A phenylalanine near the start of the target's chain sits on a strand, where its ring offers a binder a nonpolar surface. The target is a bacterial EthD domain-containing protein, and our binder is an 83-residue minibinder. All structures and binding changes here come from computation, not from laboratory measurement.

Target sequence: MITFTFVRKREGWSDEDFFRRWAEHTRDFDLVDHPYITKNRLLLIQGDTPYVGIAENHWPDAESLAATAAFYRETERGRAHWADLEQFMDIEGSPTVVAAREADVGPDGIVERLLLPTPPAAGSRDDGGA

Starting binder: MEERVERVQISDDISAEAIYRDDEIVINVYFDRGDSTIIYTFEFSNNGLSPDEIREIARLLAVALYSRRDDNDNDEVKIRPER

That phenylalanine is Phe4. At the outset, the binder's first helix lies over the target's Phe4, Phe6 and Tyr51, while its fourth strand pairs with the target's backbone between Ala100 and Val105. Every edit is made in the binder, and each mutant is compared with the parent, the best design so far.

## Mutant 1: positions 56 and 79

Think of Glu56 to Asp with Ile79 to Leu as neutral for predicted binding. On the helix, the shorter acid keeps the hydrogen bond to the target's Thr49 but leaves its Tyr51. Position 79, on the fifth strand, has no steady contact either way. The pose shifts, and we keep the parent.

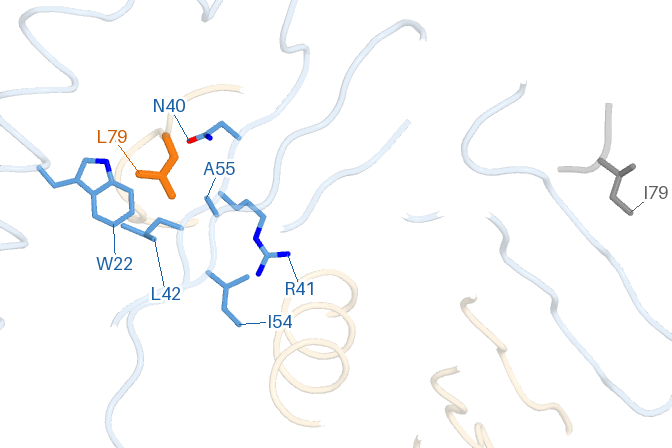
Ile79 to Leu near the target's Arg41 and Leu42, with the old binder laid onto the new pose; the old side chain is gray, the new one orange and target residues blue. Throughout, dashed lines are the polar contacts of just the one model drawn; the description keeps to bonds found in a majority of the models.

## Mutant 2: positions 43 and 75

It seems that the mutant with Glu43 to Tyr and Asp75 to Arg binds more strongly than the parent in the prediction. Glu43, on the fourth strand, only grazes the target. Tyr43 makes a backbone hydrogen bond with the target's Val98 and rests on its Ala100, which plausibly suits a ring better than a charge. Loop residue 75 has no steady partner, but the pose shifts, so credit is uncertain. Both edits carry forward.

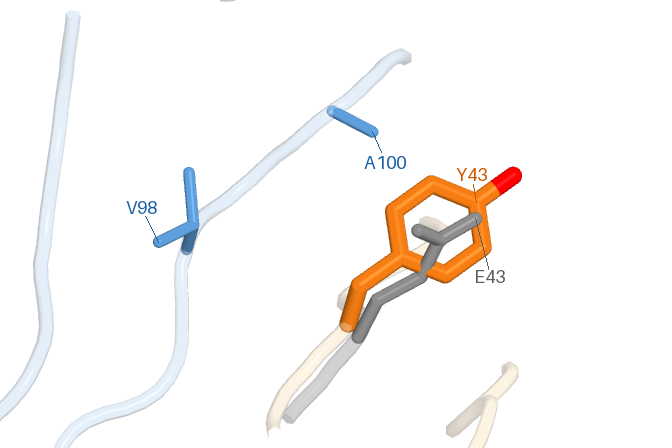
Glu43 to Tyr beside the target's Val98 and Ala100.

## Mutant 3: positions 36, 37 and 80

Here's the takeaway for Ser36 to Leu, Thr37 to Phe and Arg80 to Ile: predicted binding deteriorates sharply. In the parent, Ser36 hydrogen-bonds to the target's Asp104, Thr37 pairs with the backbone of its Val105, and Arg80 has no regular partner. The mutant cannot be placed reliably. Leucine's side chain cannot hydrogen-bond to an acid, which may be part of the reason.

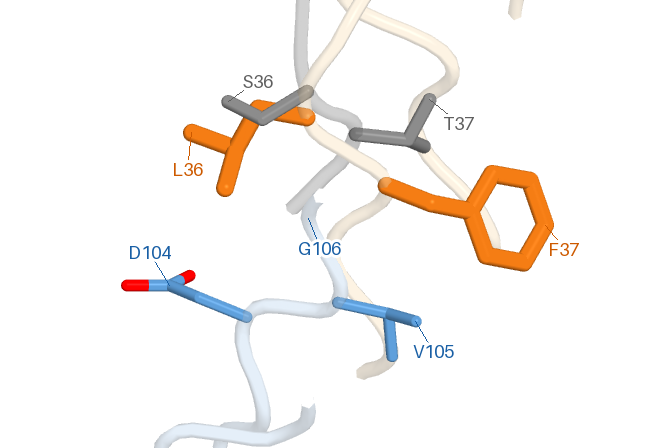
Thr37 to Phe and Ser36 to Leu near the target's Asp104, Val105 and Gly106.

## Mutant 4: positions 40 and 42

For Tyr40 to Ser with Phe42 to Met, the computed result is a large loss of binding relative to the parent. Tyr40 normally lies against the target's Glu102, and Phe42 against its Phe4, Val97, Val98 and Ala99. Removing both rings from the fourth strand probably costs too much packing, and no dependable pose emerges.

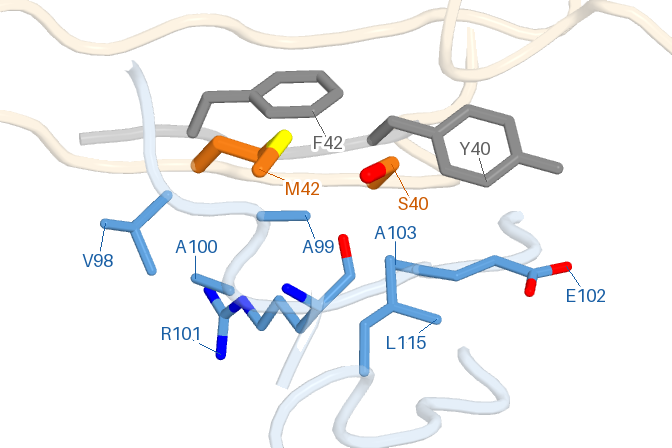
Phe42 to Met and Tyr40 to Ser, laid onto the earlier design's pose, along the target's Val98 to Ala103.

## Mutant 5: positions 56 and 60

Think of Glu56 to Gln with Leu60 to Phe as a major downgrade to predicted binding. The parent's Glu56 hydrogen-bonds to the target's Thr49, while Leu60 nestles among its Phe6, Ile45 and Tyr51. The mutant's placement is uncertain. A rigid ring may fit poorly there, though the glutamine could also contribute.

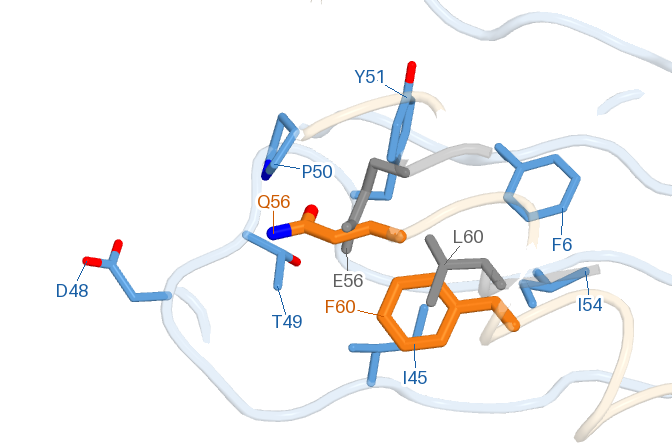
Leu60 to Phe and Glu56 to Gln near the target's Phe6, Ile45, Thr49 and Tyr51.

## Mutant 6: position 60

It seems that the Leu60 to Ala mutant binds far less strongly than the parent, as modelled. This edit alone leaves no trustworthy pose. A methyl group presumably cannot fill the space that leucine occupies between the target's Phe6, Ile45 and Tyr51.

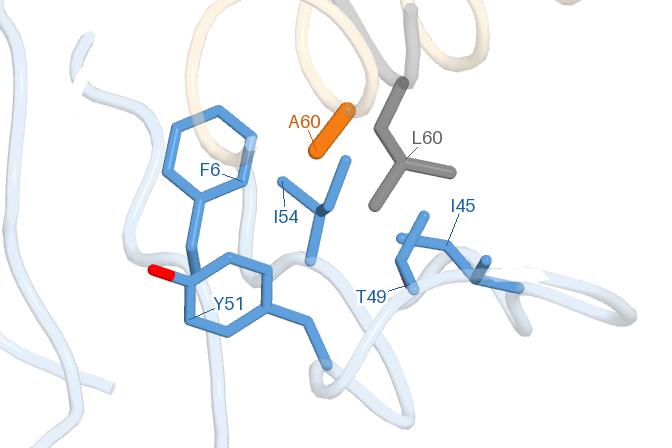
Leu60 to Ala beside the target's Phe6, Ile45 and Tyr51.

## Mutant 7: positions 42 and 60

Here's the takeaway for Phe42 to Arg with Leu60 to Glu: expected binding falls steeply. Both original residues cover nonpolar target surface, around Phe4 and Phe6 respectively. Burying a charge without a partner costs favorable interactions with water, which may explain why no convincing complex forms.

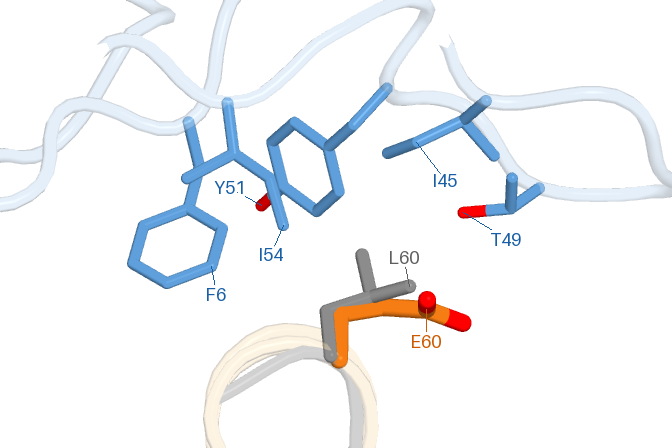
Leu60 to Glu, laid onto the earlier design's pose, near the target's Phe6, Ile45 and Tyr51.

## Mutant 8: position 81

For Pro81 to Leu, the predicted result is a gain in binding over the parent. The proline, in the loop after the fifth strand, makes no lasting contact. Leucine reaches the target's Ile45, Gly47 and Thr49 and forms a backbone hydrogen bond with its Gln46. Unlike proline, it has a backbone NH to donate, which may help alongside the added packing. The binder's Arg75 and Glu76 also engage the target's Leu42. This mutant becomes the parent.

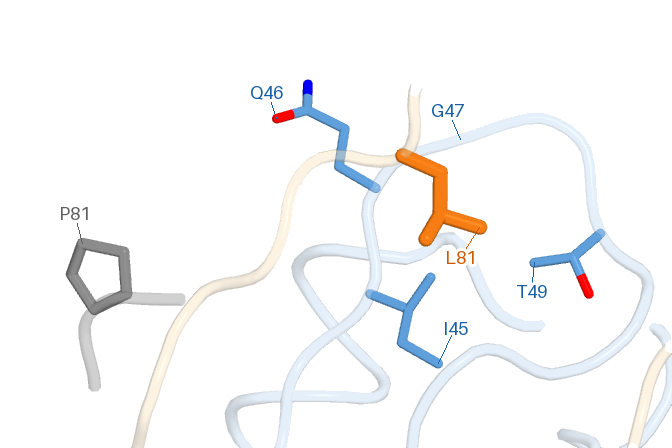
Pro81 to Leu by the target's Ile45, Gln46, Gly47 and Thr49, with the old binder laid onto the new pose.

## Mutant 9: positions 56 and 61

Think of Glu56 to Asp with Leu61 to Phe as a severe downgrade to modelled binding. The parent's Leu61 fits against the target's Phe4, Phe6 and Val97, but the mutant finds no reliable pose. Because Asp56 is tolerated in mutant 1, crowding by the new ring is the likelier cause.

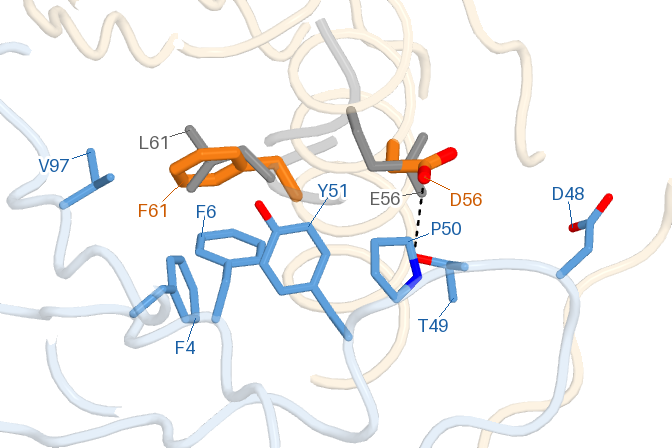
Leu61 to Phe and Glu56 to Asp near the target's Phe4, Phe6, Thr49 and Val97.

## Mutant 10: positions 56, 60 and 78

It seems that combining Glu56 to Ser, Leu60 to Ala and Lys78 to Asp gives much weaker predicted binding than the parent's. The original residues touch the target around Thr49, Phe6 and Leu44, respectively, and the mutant has no credible placement. Ala60 is damaging by itself in mutant 6, so we learn little about the other edits.

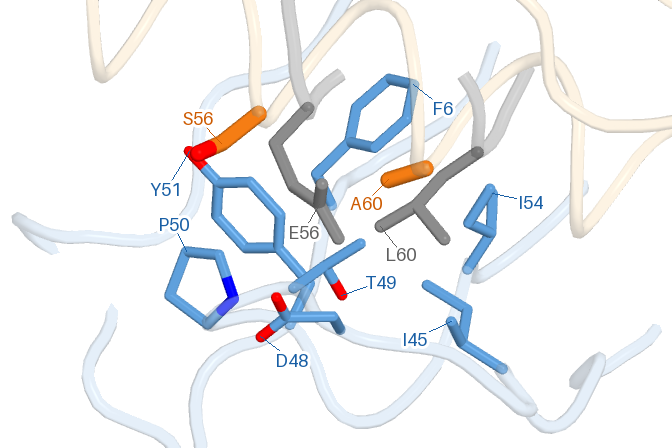
Leu60 to Ala and Glu56 to Ser near the target's Phe6, Ile45, Thr49 and Tyr51.

## Mutant 11: positions 49 and 79

Here's the takeaway for Leu49 to Met with Ile79 to Ala: computed binding deteriorates greatly. Loop residue 49 still touches the target's Pro95. Ala79 keeps the contacts that isoleucine now makes with the target's Leu43 and Leu44, but loses the backbone bond to Gln46. The binder's Arg75 also lets go of the target's Leu31 and Leu42. Alanine favors strands less than isoleucine does, so the fifth strand may be loosening.

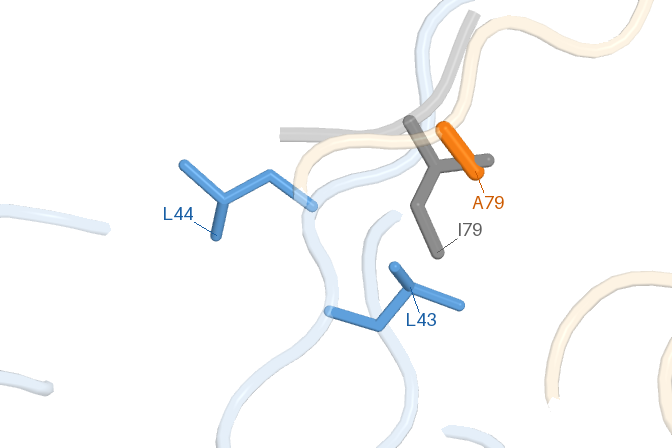
Ile79 to Ala beside the target's Leu43 and Leu44.

## Mutant 12: positions 40 and 57

For Tyr40 to Phe with Ile57 to Gln, the modelled result is a loss of binding relative to the parent. Phe40 stays against the target's Glu102 but cannot hydrogen-bond to it. On the helix, Gln57 gains a hydrogen bond to the target's Tyr51 yet leaves its Pro95, as do the binder's Phe44 and Leu49. The new polar bond may not repay that lost packing.

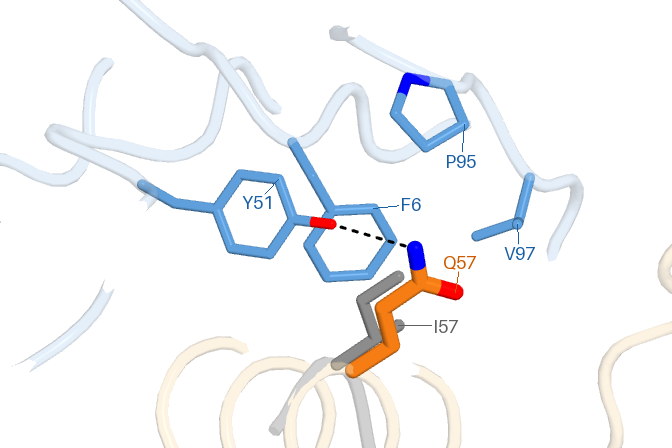
Ile57 to Gln among the target's Phe6, Tyr51, Pro95 and Val97.

## Mutant 13: positions 41, 43 and 68

Think of Thr41 to Glu, Tyr43 to Glu and Arg68 to Leu together as a downgrade to expected binding. Glu41 adds a salt bridge to the target's Arg101. Glu43 keeps its backbone bond but gives up the ring's packing on the target's Ala100 and Leu116. Leu68, on the helix, removes both a salt bridge to the target's Glu56 and a like-charge approach to its Arg41. Losing the tyrosine is a plausible cause, consistent with mutant 2.

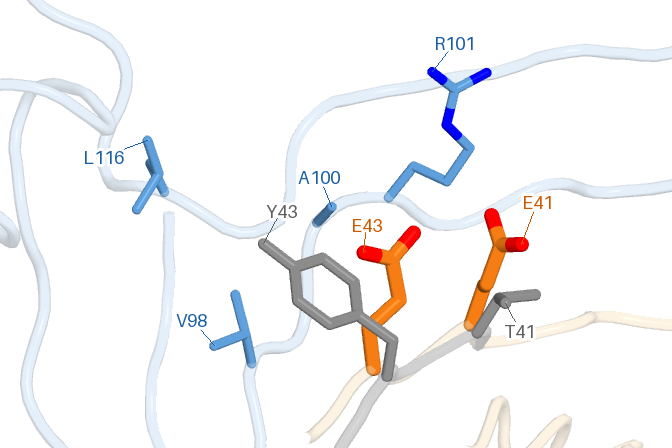
Thr41 to Glu and Tyr43 to Glu near the target's Val98, Ala100, Arg101 and Leu116.

## Mutant 14: position 79

It seems that the Ile79 to Val mutant binds about as strongly as the parent in the model. Valine preserves the packing on the target's Leu43 and the backbone bonds to its Leu44 and Gln46. A smaller branched side chain apparently suffices. The parent stays unchanged.

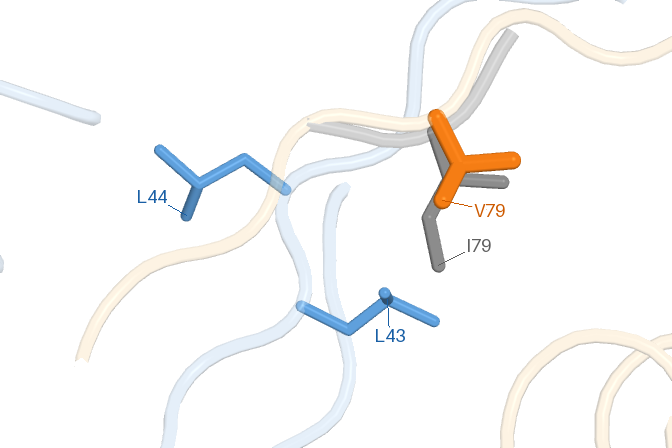
Ile79 to Val beside the target's Leu43 and Leu44.

## Mutant 15: positions 35, 36 and 44

Here's the takeaway for Asp35 to Gly, Ser36 to Arg and Phe44 to Met: predicted binding improves. Arg36 replaces serine's hydrogen bond to the target's Asp104 with a salt bridge, a plausible source of the gain. Loop residue 35 still only brushes the target. Met44 keeps contact with the target's Val97 but leaves its Pro95 and Thr96. All three edits carry forward, with no individual credit established.

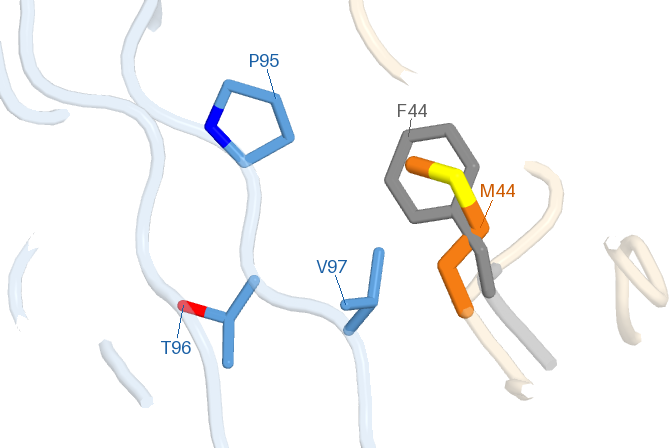
Phe44 to Met near the target's Pro95, Thr96 and Val97.

## Mutant 16: positions 40 and 68

For Tyr40 to His with Arg68 to Leu, the computed result is a gain in binding over the parent. Histidine keeps a ring against the target's Glu102. Leu68 trades the salt bridge to the target's Glu56 for packing on its Arg41 and Leu43. Leucine may suit that spot, but it also appears in mutant 13, so its value may depend on the accompanying edits. Both edits are kept.

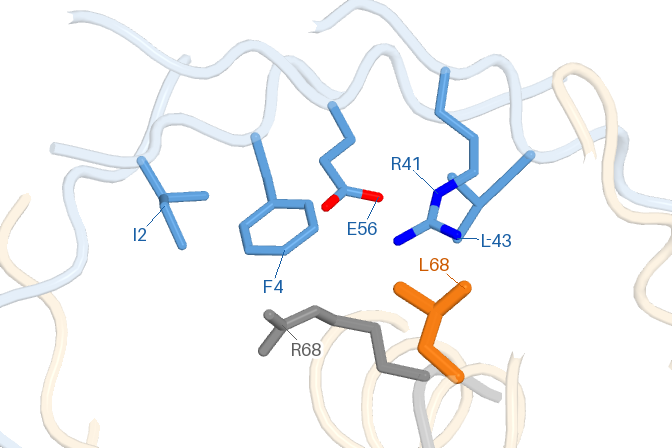
Arg68 to Leu near the target's Arg41, Leu43 and Glu56.

## What the target wants

Mutant 16 is the best design overall, with a confidently modelled interface and far better predicted binding than the start.

Final binder: MEERVERVQISDDISAEAIYRDDEIVINVYFDRGGRTIIHTFYMSNNGLSPDEIREIARLLAVALYSLRDDNDNREVKIRLER

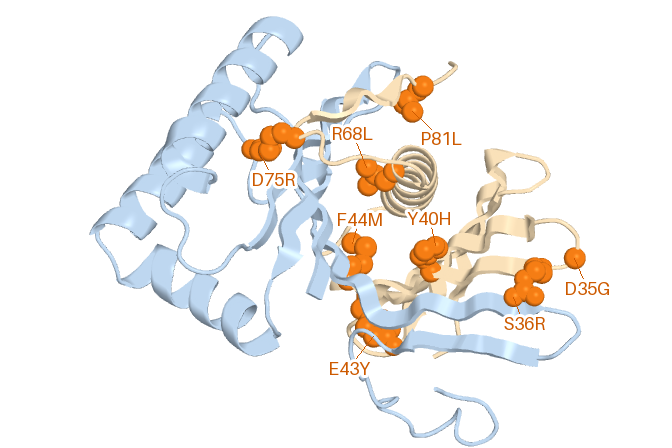
The whole final complex, target pale blue and binder pale orange, with side chains that differ from the start as orange spheres.

The predictions favor a binder that pairs with two target strands and covers the nonpolar surface around Phe4 and Phe6. Along the target's Val98 to Val105, they favor rings at binder positions 40, 42 and 43, and Arg36 facing the target's Asp104. Along the target's Leu42 to Gln46, they favor isoleucine or valine at binder position 79 and leucine rather than proline at 81.

On the helix, the predictions favor Ile57, Leu60 and Leu61, with an acid at 56 reaching the target's Thr49. The clearest thing to avoid is shrinking Leu60. Larger rings at 60 or 61, charges at 42 or 60, glutamine at 57 and alanine at 79 also look unfavorable, although each is seen only alongside other edits.